# A helical minibinder against a Bacillaceae Spo0B-type domain

A tryptophan sits amid leucines and isoleucines on the helical face of the target, a sporulation initiation phosphotransferase B C-terminal domain-containing protein from Bacillaceae. The starting design, a 63-residue minibinder, laid two helices across that face. All structures here were computed, as was every verdict on whether a mutation strengthened, weakened or maintained binding; nothing was measured.

Target sequence: MREWNVIEVLRHARHDWLNRLQLIKGYIALGNLEKVDEIMNEIIHAAEQESKLSNLTLSKFVSLLLTFNWEQHSFVLHYEVSSPRKLTNFNDEKIFQWFSNLFQIIDDYADPIVQNDLYIEMNLEEDVLCFFIKFYGIIKETEAIKQFLHKQTPSFSINSVNINPEALSFEIKIHGE

Starting binder sequence: MTLRERLIRLFERQLERAFEAFAALAAADGRRVTRSDAEAFRRVAEEDYKVFSRILGREFPDF

Folding the sequences together gives this model.
């Protein structure tokens, strides 16, 4: 994981809002105000999810998610946090490593020529973390991803796996210690 | 709210996101945000706000 100083973090924030401003300016010039509203609402929604994520006590996991889109990957990460709360009975290092490995295997096998998106919905409860994960795009090789998802990890249970060359979905539950 | 006001709020949210992200990164490394970090953030954020305000005044129509 790369070290980030405060100036580098602000540089990414500046780049992000300048890019969004140019996109909005373009749609204003086209007279498509509905699209402008959509873009602005998406930015607000993403910012809300990042704020909810930052309130978690899983610092390594949070850091992984917050910085993921700042670097080049085969896909864009999206997340939604339901019921944000401080989490004290979970192993941050194990969660961080599992998701790091998941992102790496998807990064390796997603086709970088198309727009790929990975959505993570988090339902955070006192005793169990539930993640609903959906990928849309093109997967060049599904077998490696299947093999990763079938690996046994104590306290992690993976269910409802569906995978084909254009989509992946599954649920993972992580129980507290 | 006008378009300008909405864009200002988005910019302010981007600054909040950046600070929260930095705090989370520090926490992942077993550190807390220092006074020096907060001061550097404030200084750069103020410069970015000035640039942003100039762009808004020149390049975006009022609704």
């Amino acid at each position: 994981m790369r070290e980030w100083n405060v100036i580098e973090v602000l540089r990414h924030a500046r780049h992000d809002w300048l890019n969004r401003l140019q996109l909005i300016k373009g749609y204003i010039a086209l007279g498509n105000l509905e699209k402008v509203d959509e873009i602005m609402n998406e930015i607000i929604h993403a910012a809300e999810q990042e704020s909810k994520l930052s309130n978690l006590t899983l610092s390594k996991f949070v850091s992984l998610l917050l910085t993921f889109n700042w670097e080049q990957h085969s896909f864009v990460l999206h997340y939604e946090v339901s019921s944000p709360r401080k989490l004290t009975n979970f192993n941050d290092e194990k969660i961080f490593q599992w998701f790091s490995n998941l992102f790496q295997i998807i990064d390796d096998y997603a086709d970088p020529i198309v727009q790929n998106d990975l959505y993570i919905e988090m339902n955070l409860e006192e005793d169990v973390l539930c993640f609903f994960i959906k990928f849309y795009g093109i997967i060049k090789e599904t077998e490696a991803i299947k093999q990763f998802l079938h690996k046994q990890t104590p306290s992690f249970s993976i269910n409802s796996v569906n995978i084909n060359p254009e989509a992946l979905s599954f649920e993972i539950k992580i129980h507290g210690e | 709210m006008t378009l300008r006001e909405r864009l200002i709020r988005l910019f302010e949210r981007q600054l909040e996101r950046a600070f929260e992200a930095f705090a989370a990164l520090a926490a992942a490394d077993g550190r807390r945000v220092t006074r020096s970090d907060a001061e550097a953030f404030r200084r750069v954020a103020e410069e970015d706000y000035k640039v942003f305000s100039r762009i808004l005044g020149r390049e975006f129509p009022d609704f």

Each variant was built on the best design so far and compared with it. Mutations always refer to the binder.

## The hydrophobic face and the target's N-terminus

Leu10Arg replaced a first-helix leucine that lay against the target's Met40, Ile43 and Ile44. In this variant, predicted recognition of the target was far poorer. The complex could not be modelled with confidence, so the arginine's contacts were unknown. A charged group would probably be costly to bury in so nonpolar a patch.

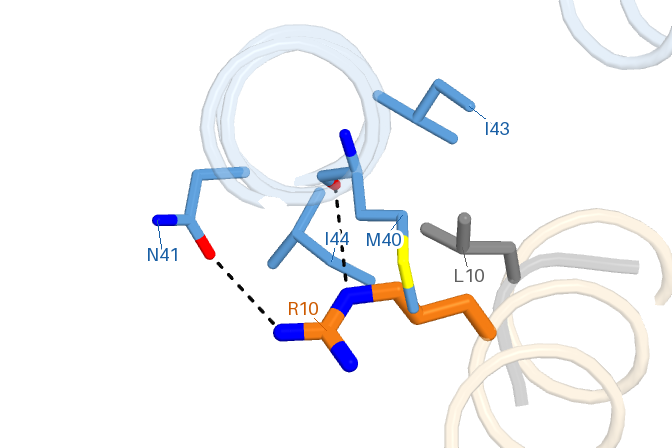
Leu10Arg near target Met40, Asn41, Ile43 and Ile44, with the old side chain in gray, the new one in orange and target residues in blue. Dashes in these pictures mark polar contacts in a single prediction; the description keeps to bonds found in a majority of the models.

Leu25His/Val44Trp changed a first-helix leucine touching target Trp4, Ser63 and Thr67, and a second-helix valine touching target Leu10. With this pair, predicted binding weakened. His25 lay against the target's Met1, Glu3 and Trp4 and hydrogen-bonded to Ser63 and the backbone of Arg2 and Trp4, while Trp44 reached target Ile7 as well as Leu10. The added contacts brought no benefit. Burying a polar ring or fitting a bulky indole may have been costly, but the two could not be separated.

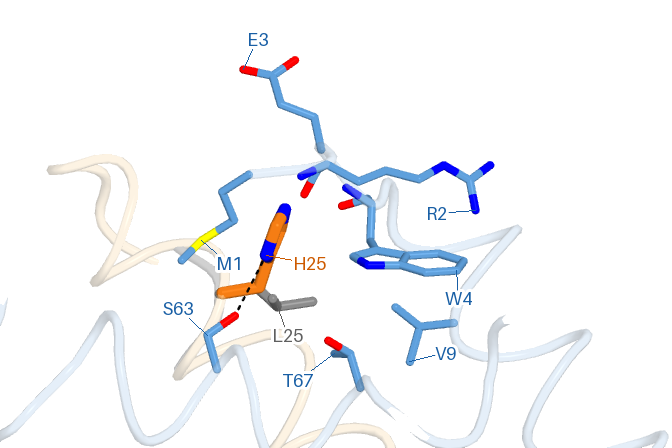
Leu25His with target Met1, Arg2, Glu3, Trp4, Val9, Ser63 and Thr67.

Phe52Val shrank a second-helix side chain that rested on target Trp17 and Leu21. It left the binder's modelled hold on the target about as it was. The valine only grazed Trp17, but binder Leu56 now met Leu21, which may have compensated for the missing ring. Phe52 was retained.

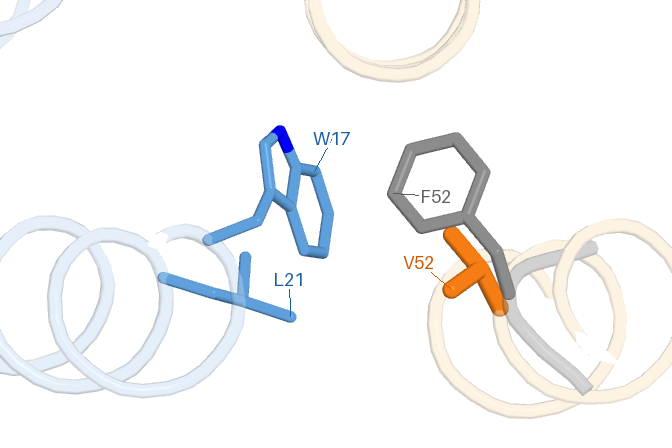
Phe52Val with target Trp17 and Leu21.

Leu25Ile returned to the leucine beside target Trp4, Ser63 and Thr67. Applied to the starting design, it favored predicted binding, and the variant became the best design so far. Ile25 kept Trp4 and Thr67 and exchanged Ser63 for target Trp70, which binder Ala21 ceased to touch. Binder Phe52 also gained target Leu18. The β-branched side chain probably fitted better between the two tryptophans while keeping the spot nonpolar.

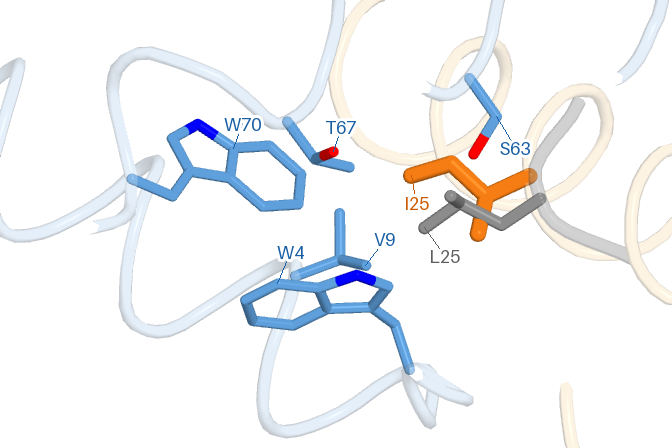
Leu25Ile with target Trp4, Val9, Ser63, Thr67 and Trp70.

## Along the first helix and into the loop

Ala18Lys lengthened a residue that had scarcely reached target Val9, Leu10 and Ala13. In this variant, predicted recognition was better, and Lys18 was carried forward alongside Ile25. The lysine lay against target Ala13 and Glu50 and took over the salt bridge to Glu50 from binder Arg17. Binder Glu20 gained a hydrogen bond to target Ser51, and binder Ala24 and Ile25 reached target Ser54 and Leu66, respectively. Lysine likely suited the position because its hydrocarbon stem could cover nonpolar surface while its tip met an acid.

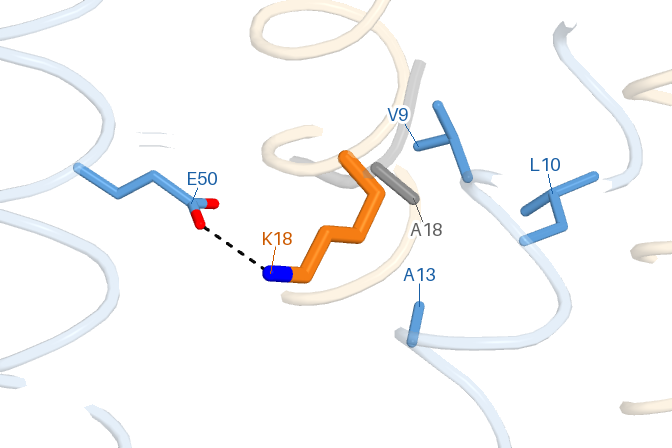
Ala18Lys with target Val9, Leu10, Ala13 and Glu50.

Ala27Arg altered a residue near the end of the first helix, in only faint contact with target Ser59. With the arginine, computed binding held steady. It hydrogen-bonded to the backbone of target Ser54, but a bond at the rim competes with water and may have been worth little. Ala27 stayed.

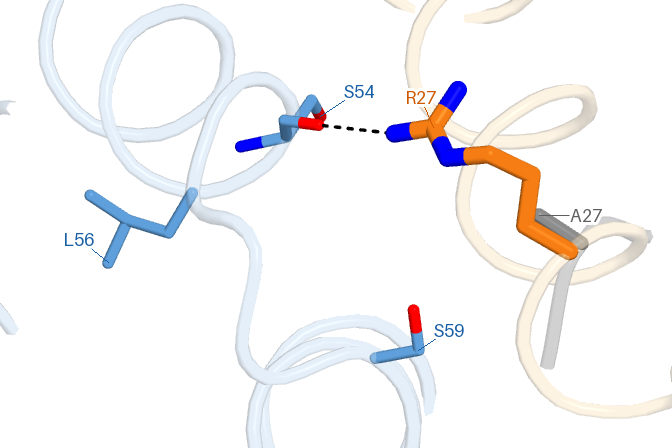
Ala27Arg with target Ser54, Leu56 and Ser59.

Arg31Glu/Asp48Leu changed two charged residues. Arg31, in the binder's loop, had formed a salt bridge with target Glu3 and a hydrogen bond to the Trp4 backbone; Asp48, on the second helix, had paired with target Arg14. The mutations left the predicted hold far looser. Glu31 merely brushed target Arg2, and Leu48 touched target Leu10 and Arg14 without offering a countercharge. The lost salt bridges were a plausible cause, though neither mutation was tested alone.

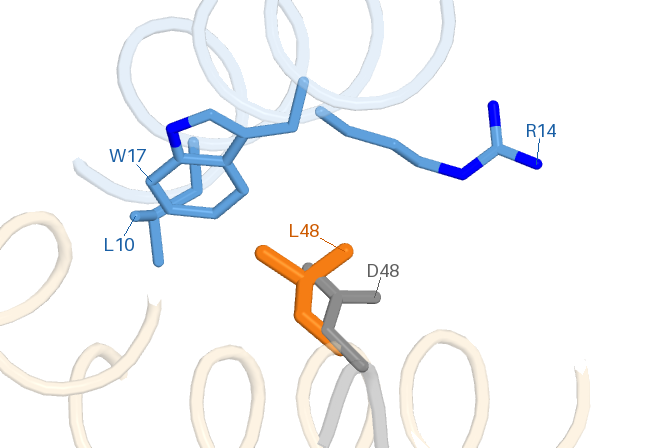
Asp48Leu with target Leu10, Arg14 and Trp17.

## Around target Trp17 and its flanking helices

Lys18Met/Phe52Glu replaced the lysine that met target Ala13 and Glu50 and the phenylalanine on target Trp17 and Leu21. Applied to the best design so far, the pair strongly disfavored predicted binding. Met18 touched target Val9 and Ala13 but could not pair with Glu50, and the contacts with target Ser51, Ser54 and Leu66 that had arrived with the lysine disappeared. Glu52 hydrogen-bonded to Trp17 but brought a charge onto a largely nonpolar surface. Either change could have contributed.

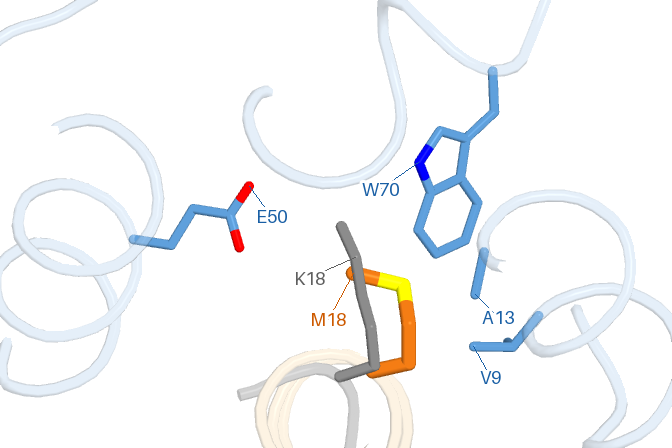
Lys18Met with target Val9, Ala13, Glu50 and Trp70.

Leu3Lys/Leu10Ile changed two first-helix leucines, the former against target Ile28 and Met40, the latter by then against target Trp17, Met40, Ile43 and Ile44. In this variant, predicted recognition was intact, and it was not adopted. Lys3 turned to target Leu33 and formed a salt bridge with target Asp37, while Ile10 kept the leucine's partners except Trp17. Unlike arginine, isoleucine preserved the nonpolar character of position 10, and position 3 was presumably exposed enough to carry a charge.

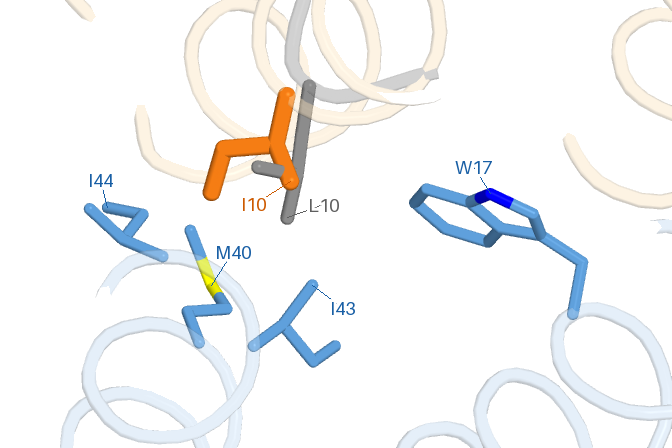
Leu10Ile with target Trp17, Met40, Ile43 and Ile44.

Phe52Glu was then made alone, again removing the ring from target Trp17 and Leu21. With this mutation, modelled binding weakened, even though Glu52 hydrogen-bonded to Trp17 and formed a salt bridge with target Arg14. Binder Leu56 covered Leu21, as it had with valine. Since valine was tolerated, the cost probably came from desolvating a carboxylate more than from losing the ring. The drop was smaller than with Lys18Met/Phe52Glu, suggesting that losing the lysine had added its own penalty.

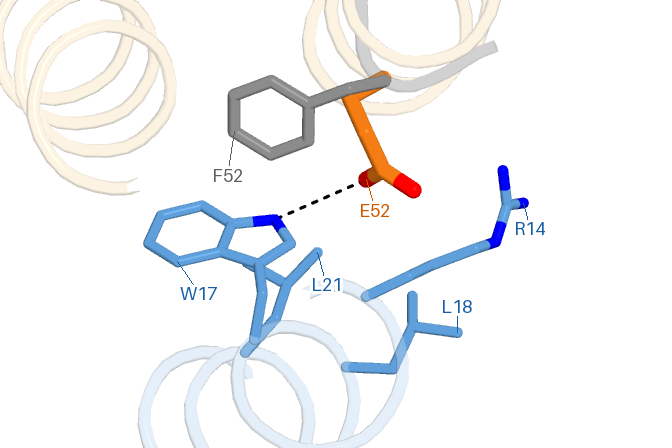
Phe52Glu with target Arg14, Trp17, Leu18 and Leu21.

## The edge along target Glu50 and Ser59

Ala27Leu revisited the alanine that just reached target Ser59. It left the computed hold as it was, and was set aside. The leucine made no more than glancing contact with the same serine. Taken with the arginine result, this suggested that position 27 faced mostly solvent.

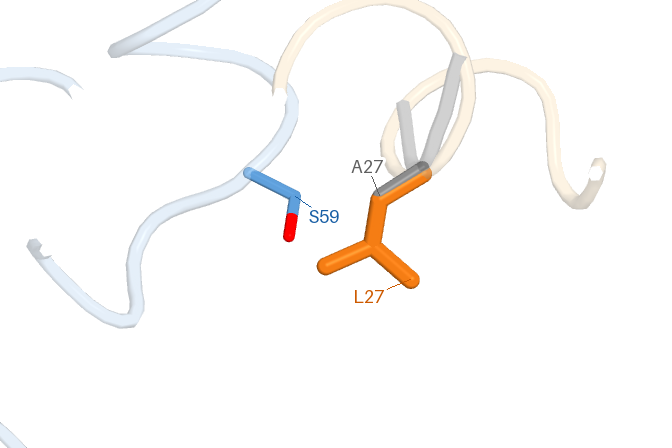
Ala27Leu with target Ser59.

Arg17Gln neutralized a first-helix residue lying against target Ala47 and Ser51. Applied to the best design so far, it was neutral for predicted binding and was not kept. Gln17 touched both residues and also target Glu50. Binder Lys18 had already taken over the salt bridge to Glu50, which may explain why the arginine's charge was dispensable.

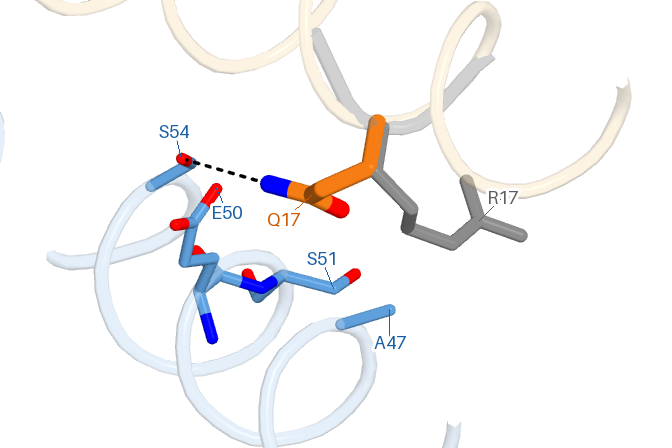
Arg17Gln with target Ala47, Glu50, Ser51 and Ser54.

Gln14Glu/Ala24Ile changed a glutamine against target Trp17 and an alanine against target Ser54. In this variant, predicted recognition was better, and both mutations entered the best design so far. Ile24 extended from Ser54 to target Ser59 and Val62. Glu14 stayed on Trp17 but sat close to the like charge of target Glu50. Further along, binder Leu7 gained target Trp17 and Ile24, while binder Arg6 lost its salt bridge to target Asp37. Filling space beside Val62 was a plausible source of the gain, but neither mutation was isolated.

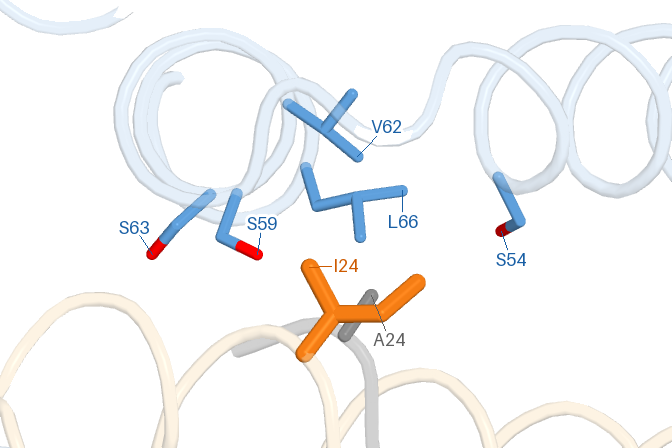
Ala24Ile with target Ser54, Ser59, Val62, Ser63 and Leu66.

## The ends of the binder helices

Asp29Arg reversed a charge that had sat near the target's similarly charged Glu3, at the end of the first helix. With this mutation, predicted binding held steady, so Asp29 remained. Arg29 formed a salt bridge with Glu3 and a hydrogen bond to the target's Met1 backbone, but binder Arg31 lost some contact with Glu3. The two arginines may have been competing for a single exposed partner.

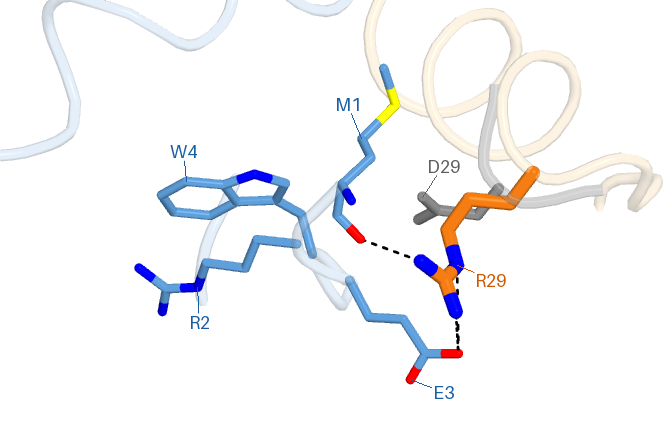
Asp29Arg with target Met1, Arg2, Glu3 and Trp4.

Ala28Leu/Asp37Phe enlarged an alanine against target Ser59 and Lys60 and a second-helix aspartate that hardly met target Val6. The pair left the modelled hold far looser. Leu28 added target Met1 and Phe37 settled on Val6. Meanwhile, binder Lys18 lost its salt bridge to target Glu50, which passed to binder Arg17, and binder Phe22 left target Asn5. The extra bulk may have shifted the binder, although the contacts did not clearly explain so large a drop or show which mutation caused it.

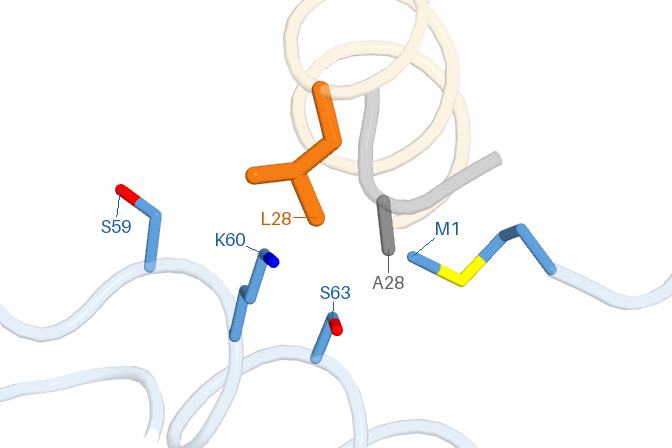
Ala28Leu with target Met1, Ser59, Lys60 and Ser63.

Ala28Gly removed the methyl group that touched target Ser59 and Lys60. Applied to the best design so far, it made no appreciable difference to predicted binding and was not adopted. Gly28 only skimmed those residues and target Ser63, so the methyl had apparently contributed little.

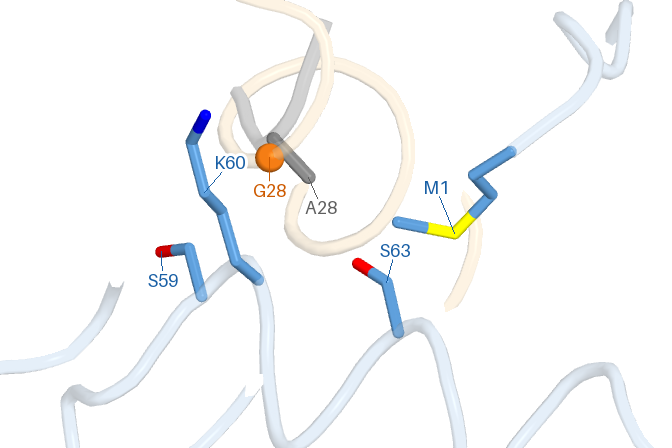
Ala28Gly with target Met1, Ser59, Lys60 and Ser63.

Asp37Glu/Glu59Asp altered the length of two acids on the second helix, one grazing target Val6 and the other paired with target Lys25. In this variant, computed recognition was intact, and the earlier residues were kept. Glu37 remained marginal, and Asp59 preserved the salt bridge. The flexible lysine could probably reach an acid of either length.

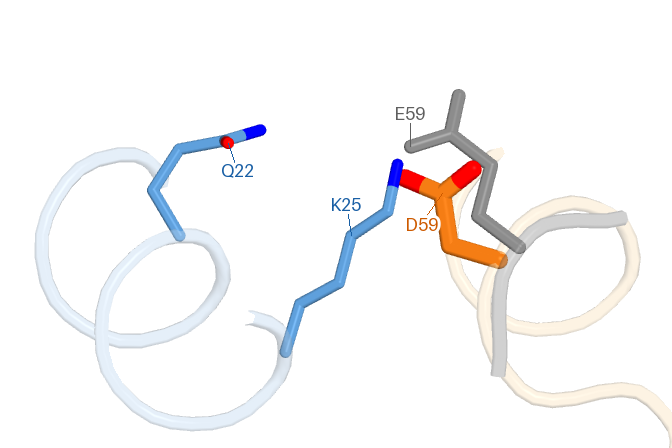
Glu59Asp with target Gln22 and Lys25.

Asp29His/Ala40Gln replaced the aspartate near target Glu3 and a second-helix alanine at the fringe of target Val6 and Ile7. With these mutations, predicted binding held steady, and neither was carried forward. His29 lay against target Met1 and Glu3, and Gln40 against Val6. As with arginine at position 29, relieving the like-charge pairing brought no evident gain, perhaps because water already screened it.

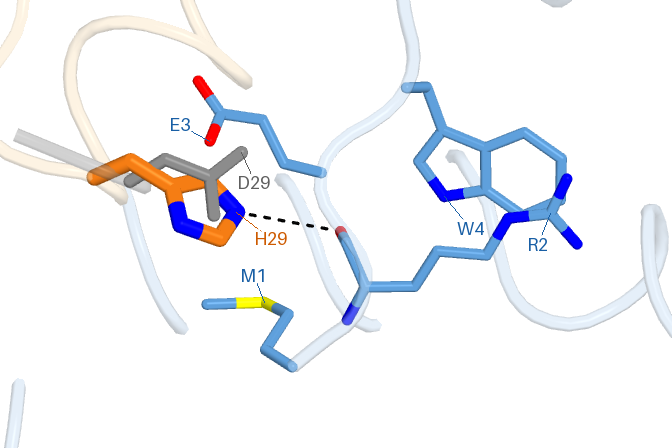
Asp29His with target Met1, Arg2, Glu3 and Trp4.

## What the predictions favored for this target

The best design overall carried Gln14Glu/Ala18Lys/Ala24Ile/Leu25Ile. It was predicted to bind far better than the starting design, and its interface was modelled with confidence.

Final binder sequence: MTLRERLIRLFERELERKFEAFAIIAAADGRRVTRSDAEAFRRVAEEDYKVFSRILGREFPDF

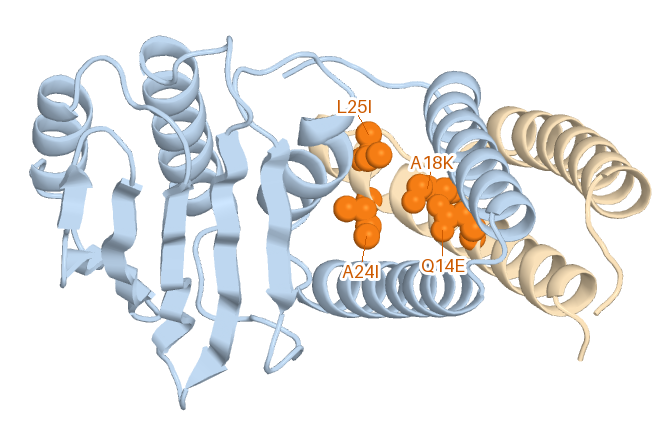
The whole final complex, with the target in pale blue, the binder in pale orange and side chains that differ from the start as orange spheres.

The predictions favored nonpolar cover around target Trp17, Leu21, Met40 and Ile44, supplied by binder Leu7, Leu10, Phe11, Phe52 and Phe60. Binder Phe22, Phe41 and Val44 covered the target's first helix around Val6 and Leu10. Where tested, hydrophobic character seemed to matter more than exact shape: isoleucine was tolerated at binder position 10 and valine at 52, whereas arginine at 10 and glutamate at 52 were disfavored.

The predicted gains came with isoleucine at binder position 25, between target Trp4 and Trp70; lysine at 18, spanning nonpolar surface to reach target Glu50; and isoleucine at 24, beside target Val62, together with glutamate at 14. The models also favored keeping binder Arg31 and Asp48, tested only jointly, opposite target Glu3 and Arg14. Either acid served at binder position 59, facing target Lys25.

Binder positions 3, 17, 27 and 29 accepted the substitutions tried, and new polar bonds at the rim earned no predicted advantage on their own. The changes to avoid, by these predictions, were charges in the hydrophobic center, the loss of established salt bridges at 18 or at 31 and 48 together, and the bulkier pairings of His25 with Trp44 and Leu28 with Phe37.